# Designing a minibinder for a RusA family endodeoxyribonuclease

A surface made of β-strands asks a helical binder to cover exposed nonpolar side chains while accommodating the charged and polar groups among them. Here that surface belongs to an endodeoxyribonuclease of the RusA family from Beograduvirus, and the binder is a 64-residue miniprotein.

Target sequence: MGAGRVFTMHIYKLPLPPSLNRIWRAVNGGVKLSKDARAWNAKAAAALPTGRVVTLKGRLRVTIFVHGPLKLKAVAFDIGNREKILCDLLTKQRVWEDDSQIDELLIFRGACEGQGFVVVQIEELT

Starting design: MSNKITIEQAKLFLKHMAEHIGDKEEFKEMGDKFYKAFKAQGYSDEYLKKFKKIVKKVLKKYDQ

In silico complex, binder last:
Amino acid sequence: MGAGRVFTMHIYKLPLPPSLNRIWRAVNGGVKLSKDARAWNAKAAAALPTGRVVTLKGRLRVTIFVHGPLKLKAVAFDIGNREKILCDLLTKQRVWEDDSQIDELLIFRGACEGQGFVVVQIEELT
Amino acid sequence: MSNKITIEQAKLFLKHMAEHIGDKEEFKEMGDKFYKAFKAQGYSDEYLKKFKKIVKKVLKKYDQ
Repeated sequence: MGAGRVFTMHIYKLPLPPSLNRIWRAVNGGVKLSKDARAWNAKAAAALPTGRVVTLKGRLRVTIFVHGPLKLKAVAFDIGNREKILCDLLTKQRVWEDDSQIDELLIFRGACEGQGFVVVQIEELT
Repeated sequence: MSNKITIEQAKLFLKHMAEHIGDKEEFKEMGDKFYKAFKAQGYSDEYLKKFKKIVKKVLKKYDQ
């Protein structure tokens, strides 16, 4: 009954993605995902619901709350440069079809806590 | 490790959002959307009751 129902808003708690400068490493013949990025992808995929999830196909508002690790509480760390790996993961996991669906992207600083995490809120606009 | 947002984490989200959303009605709309999403995603009635109380408390601060 409820498993096939389409919802216009989703909220996920995921581990804190690595910063952009830690995502790729240069190798002979191109680039590859770093060890940190591969580890994060695995943890984030496991944190997403395992049931049947309807892939969002409309225009999206995506809001990301970035919670740094507690050790960075006294440092005004950048809240940007983590969203690309996050959106790539959500695309790969078929939460939506493609990043181009995102019409509005909002990023907010959350309180530092533990090892850090993000909360991702996804709303269909149409 | 739990994939669900704790009520304390939600409280912090709402407090931070209130610092950045100047319009009371816009904040209320955001709170209502979160409530509906939490309910659809299986958060308990106890959690939803606590969340709504926090939203109401933050909304009162806009009146000051």

Every structure and outcome below reflects a prediction model's reading of the interface, not a laboratory measurement.

At the start, the binder's first helix reaches target F65, F108 and F117, and its second lies against target F7, M9 and I11. Each candidate is made from, and compared with, the best so far, called the working design. Residues belong to the binder unless marked as the target's.

## N3F/M17E/A40T

N3F/M17E/A40T is predicted to be harmful. Originally, loop residue N3 hydrogen-bonds to the backbone of target A47, while M17 in helix 1 meets target F65 and A40 in helix 2 meets target F7. The candidate cannot be placed reliably. A carboxylate beside an aromatic ring may be costly, but the replacements cannot be judged separately.

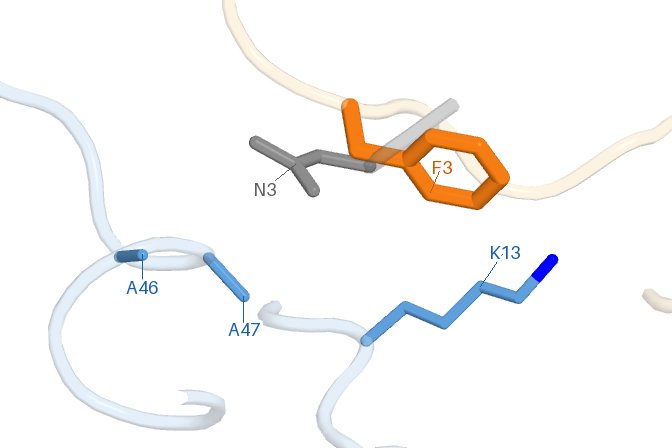
N3F, overlaid on the earlier pose, near target K13, A46 and A47, with the old side chain gray, the new orange and target residues blue. Only one of the repeated predictions is pictured each time, with dashes for its possible hydrogen bonds; the description keeps to bonds found in a majority of the models.

## I5L/F38Y/A40K

Computed binding goes down with I5L/F38Y/A40K. Loop residue I5 and helix 2 residues F38 and A40 had rested against target V119, I11 and F7, respectively. A hydroxyl and a charge may suit such nonpolar partners poorly, though no dependable structure emerges to check this.

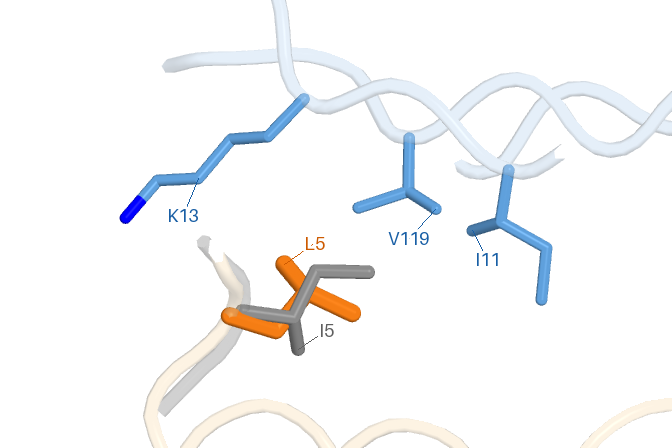
I5L, overlaid on the earlier pose, near target I11, K13 and V119.

## S2F

By the model, S2F makes the design less likely to bind. The serine, in the N-terminal loop, only grazes target K13, and the candidate's position is uncertain, so the contacts offer no explanation.

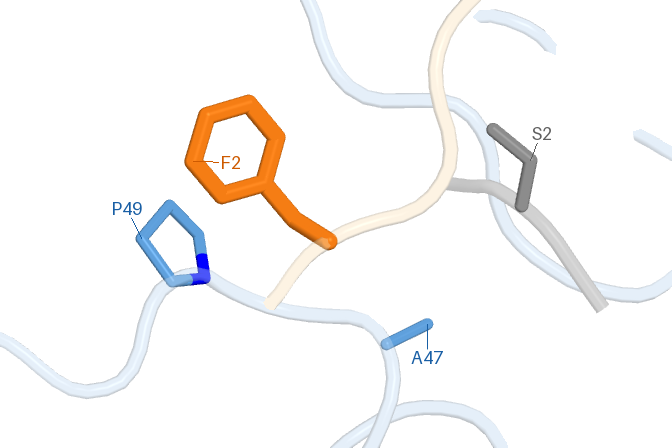
S2F, overlaid on the earlier pose, near target A47 and P49.

## L12F

L12F is predicted to stabilize the complex greatly. The leucine in helix 1 has no lasting partner, whereas phenylalanine reaches target F65, H67, G110 and A111. Its broad ring probably fills space that leucine leaves open. Neighboring F13 gains target T63 and Q121, and K4 gains a backbone hydrogen bond to target K13, although I5 and A37 give up some packing. This candidate becomes the working design.

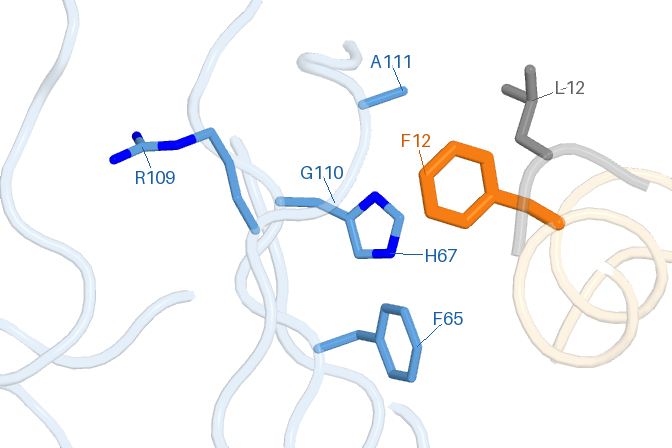
L12F among target F65, H67, R109, G110 and A111.

## K4F/T6E/H20M

With K4F/T6E/H20M, computed binding falls sharply. Beforehand, K4 bonds to target K13, its loop neighbor T6 brushes the same residue, and H20 in helix 1 lies against target F108. The model finds no convincing arrangement afterward, leaving the cause unresolved.

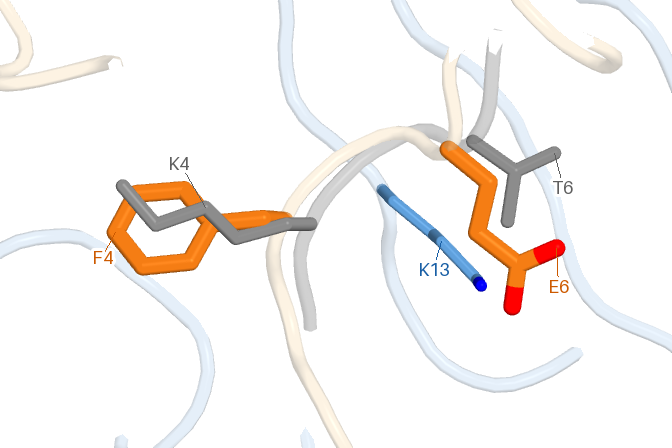
K4F and T6E beside target K13.

## F13Y/A37M

F13Y/A37M is predicted to be very harmful. In helix 1, tyrosine hydrogen-bonds to target H67 but leaves target T63 and Q121, while F12 loses target H67 and A111. In helix 2, M37 packs against target H10 and I11. The hydroxyl may compete with F12 for the histidine, or the longer methionine may shift the binder.

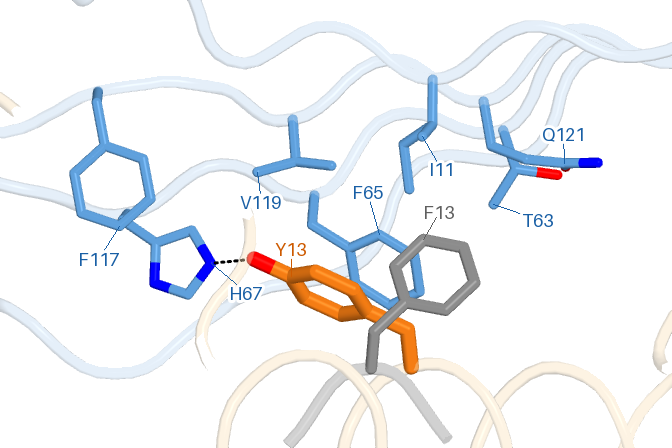
F13Y with target T63, F65, H67, V119 and Q121.

## H16V/H20Y

Computed binding goes up with H16V/H20Y. Both positions lie in helix 1. Valine keeps the contact with target F65 and adds target F108, while tyrosine extends from target F108 to L106. This hydrophobic patch plausibly prefers their nonpolar surfaces to polar imidazoles. The pair is carried forward.

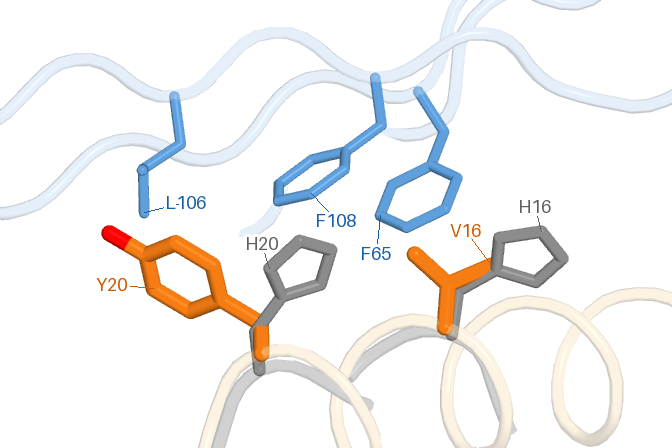
H16V and H20Y against target F65, F108 and L106.

## I5M/F13V/K33V

I5M/F13V/K33V is predicted to destabilize the complex severely. F13 had spanned target T63, F65, V119 and Q121; the short valine retains only target F65, which F12 now loses. In helix 2, V33 cannot form lysine's salt bridge with target E123, and loop position 5 moves from target I11 to V119. Thinner coverage of the strands is a likely contributor.

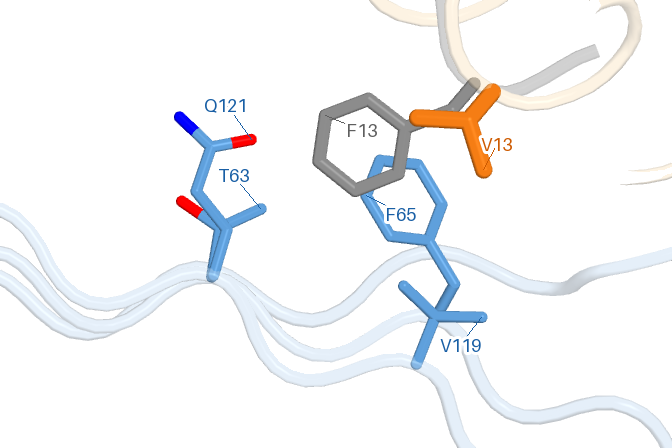
F13V facing target T63, F65, V119 and Q121.

## E26D

The E26D candidate is much less likely to bind, by the model. Glutamate in helix 2 only just reaches target R61. Aspartate, a methylene shorter, has no consistent partner, and A37 loses target M9. These modest changes do not account for so large an effect.

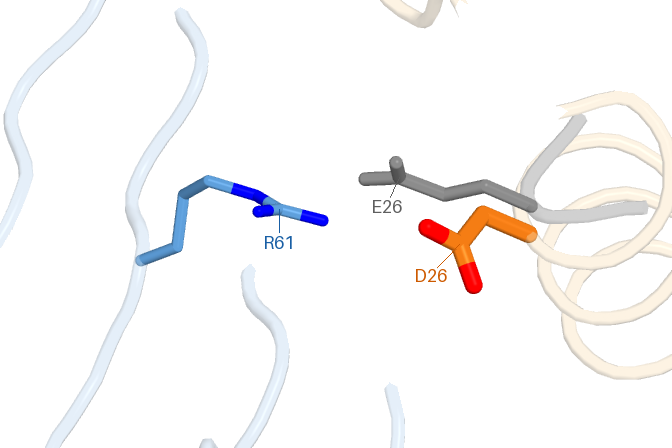
E26D near target R61.

## K4F/I5V

The loop replacements K4F/I5V lower computed binding. Position 4 keeps its backbone hydrogen bond to target K13, which needs no particular side chain. Position 5 trades target I11 for V119, A37 gains target I11, and F13 loses target T63 and Q121, suggesting that the loop influences how the helices sit.

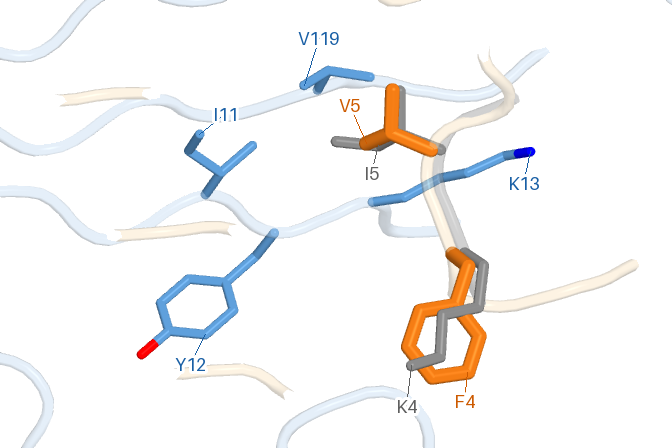
I5V and K4F near target I11, Y12, K13 and V119.

## M17T/F34Y

M17T/F34Y is predicted to be harmless, with no gain, and is not kept. Threonine in helix 1 gives up methionine's packing against target F65 and F108, and F13 loses target T63 and Q121. In helix 2, tyrosine preserves the ring's contacts and adds a hydrogen bond to target Q121. Gains and losses may cancel.

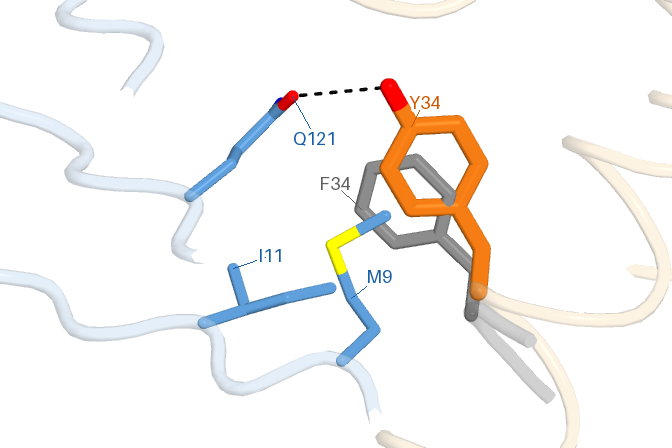
F34Y beside target M9, I11 and Q121.

## M30L/Q41N

The model predicts that M30L/Q41N, both in helix 2, destabilizes the complex. Position 30 is peripheral with either side chain. Glutamine 41, however, hydrogen-bonds to the backbone of target I11, and asparagine merely skims that residue, probably because its amide has less reach.

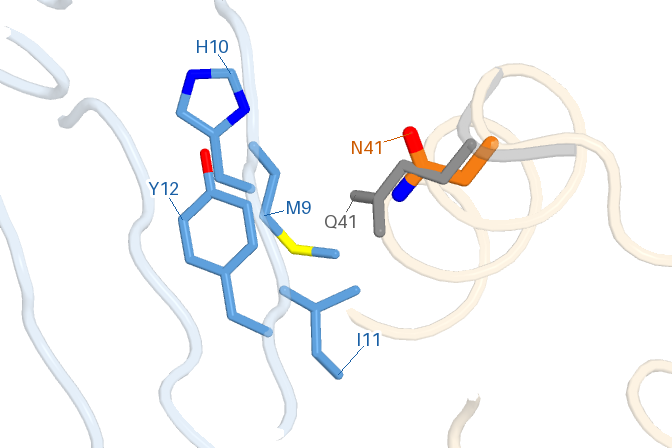
Q41N alongside target M9, H10, I11 and Y12.

## Y20Q/Q41F

Computed binding drops steeply with Y20Q/Q41F. Glutamine at 20 holds target F108 but loses target L106. Phenylalanine at 41 meets target Y12, yet its ring cannot replace the hydrogen bond to the backbone of target I11. Each helix loses an interaction, and either loss could matter.

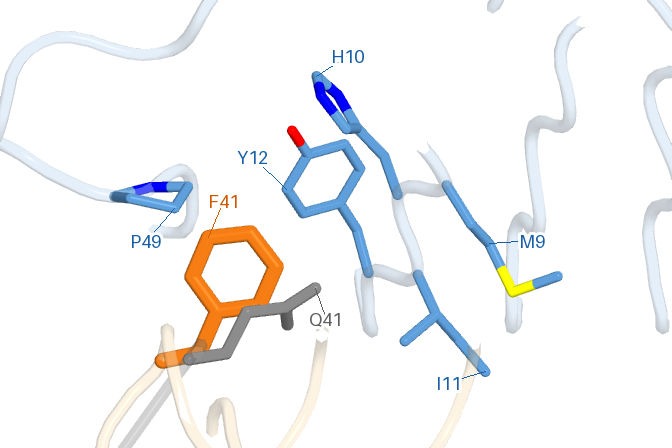
Q41F near target M9, H10, I11, Y12 and P49.

## F34M/A37V

F34M/A37V is predicted to be helpful. In helix 2, methionine keeps target M9 while releasing target I11 and Q121, and valine covers both target M9 and I11, where alanine reached only the former. M17 gains target T63 and M30 gains target Q121, although K33 loses its salt bridge. Redistributing bulk may let the helix lie more snugly. Both replacements enter the working design.

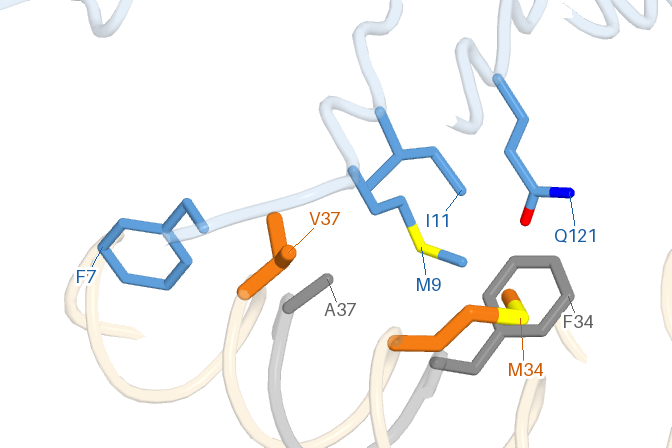
F34M and A37V with target F7, M9, I11 and Q121.

## Q9V

Q9V leaves computed binding about the same. This helix 1 position exchanges hydrogen bonds to target K13 and E113 for packing against target H67, while keeping target F117. K4 also loses its backbone bond. The polar contacts may be worth little because water competes for them. The working design is unchanged.

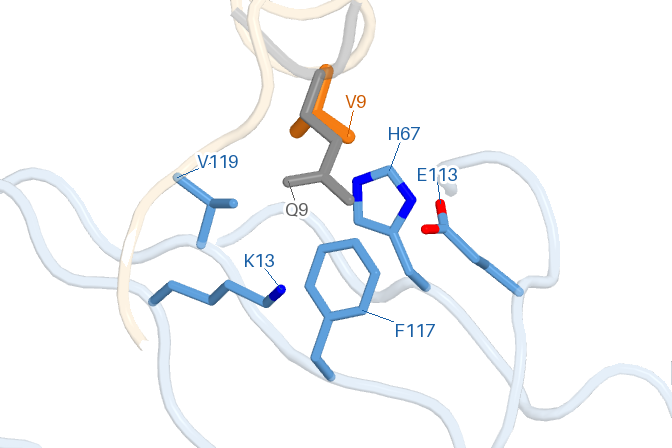
Q9V among target K13, H67, E113, F117 and V119.

## E26Q/K36R

By the model, E26Q/K36R is about as likely to bind as the working design, which stays. In helix 2, glutamine removes the salt bridge that E26 now makes with target R61, and arginine brings a like charge near target R5. Both look unfavorable, but solvent may screen these charges.

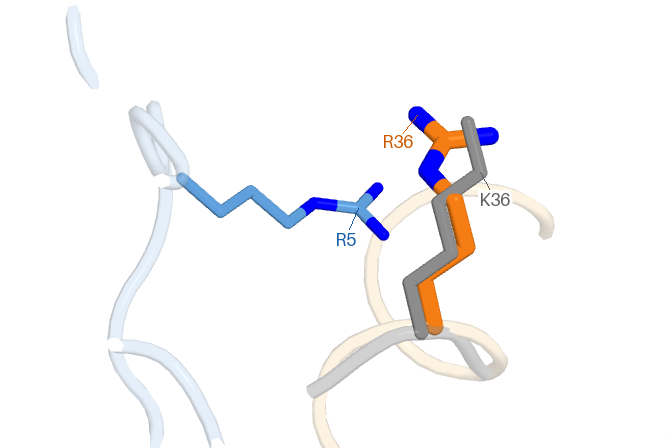
K36R near target R5.

## I5V/M30E/M34S

A large predicted destabilization follows I5V/M30E/M34S. I5 had contacted target I11, K13 and V119, with M30 against target Q121 and M34 against target M9. No trustworthy placement remains. Stripping nonpolar surface from both the loop and helix 2, while adding a charge, is a plausible cause.

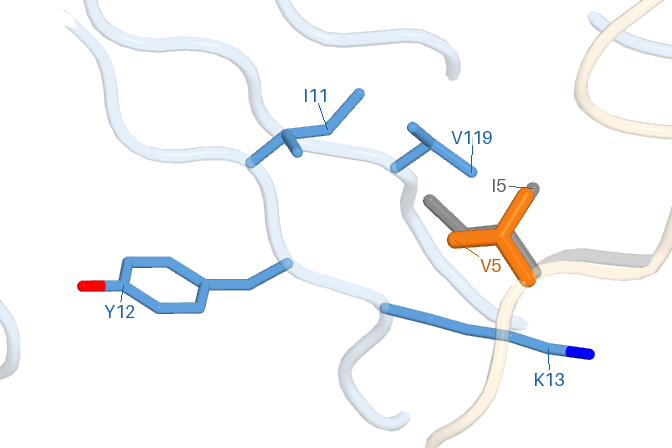
I5V, overlaid on the earlier pose, near target I11, Y12, K13 and V119.

## K36S

K36S makes no appreciable difference to computed binding and is not retained. Lysine skirts target F7 and serine skirts target V6, consistent with a position at the rim of the interface.

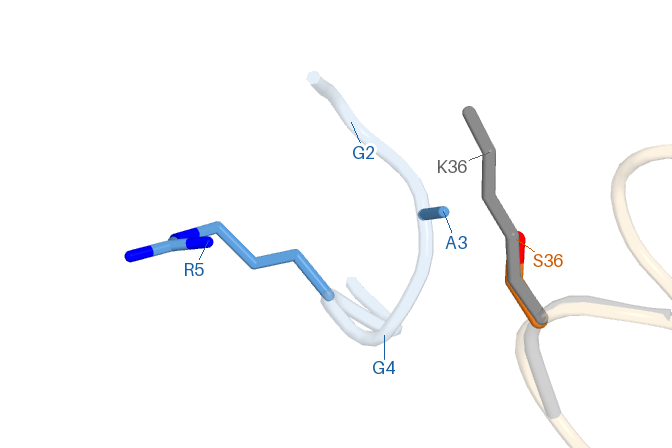
K36S near target G2, A3, G4 and R5.

## Q9V/F13M/K33L

Q9V/F13M/K33L is more likely to bind, by the model, and is adopted. Valine again swaps hydrogen bonds for contact with target H67. Methionine keeps target F65 and V119 but not T63 or Q121, and leucine adds target V6 to its contact with target M9. Elsewhere, S2 gains a backbone hydrogen bond to target K13, F12 reaches target R109, and M17 reaches target R61. Since Q9V alone is neutral, the benefit probably involves the flexible M13, the nonpolar L33 or the combination.

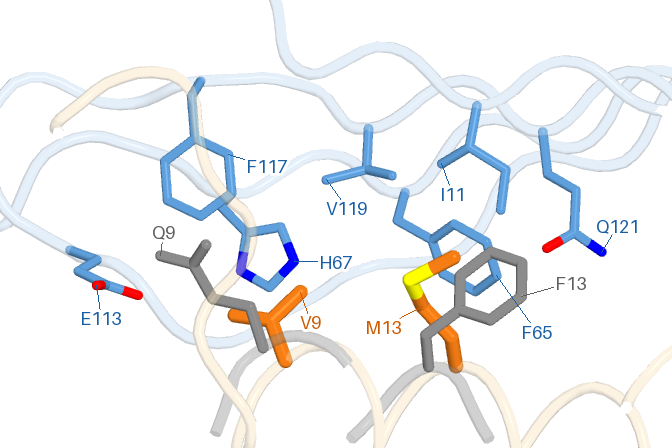
F13M and Q9V with target F65, H67, E113, F117 and V119.

## The resulting design

The best design carries Q9V/L12F/F13M/H16V/H20Y/K33L/F34M/A37V. The model is confident of its interface and considers it far more likely to bind than the start.

Final sequence: MSNKITIEVAKFMLKVMAEYIGDKEEFKEMGDLMYKVFKAQGYSDEYLKKFKKIVKKVLKKYDQ

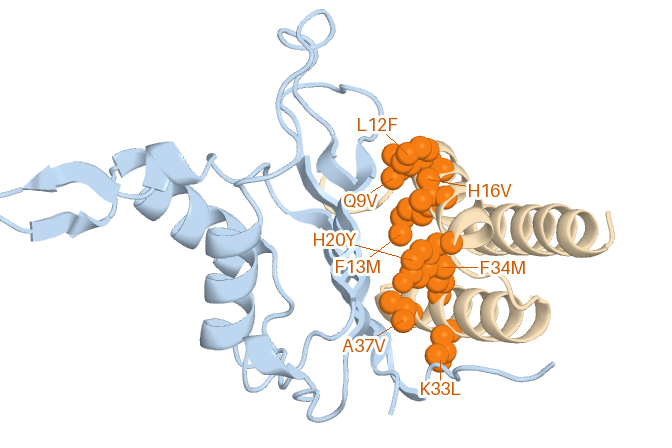
The whole final complex, with the target pale blue, the binder pale orange and side chains that differ from the start as orange spheres.

## What this target wants

The predictions favor broad nonpolar coverage of the strands. The clearest preference is phenylalanine at binder position 12, against target F65, R109 and G110. Along helix 1, M13, V16 and M17 also gather around target F65, and Y20 covers target L106 while hydrogen-bonding to target E104. On helix 2, hydrophobic side chains at 33, 34, 37 and 38 cover target V6, M9 and I11. Most of these choices are supported only in combination.

The favored polar contacts include backbone hydrogen bonds from the N-terminal loop to target K13, and a glutamine at 41 long enough to reach the backbone of target I11. E26 and E29 pair with target R61 and R5, although length may matter more than charge at 26. Positions 9 and 36 tolerate the changes tried.

The predictions argue against phenylalanine at 2 and aspartate at 26. With less certainty, because the replacements come in groups, they also disfavor phenylalanine at 4, replacing I5 or Q41, valine or tyrosine at 13, and polar residues at 30 and 34.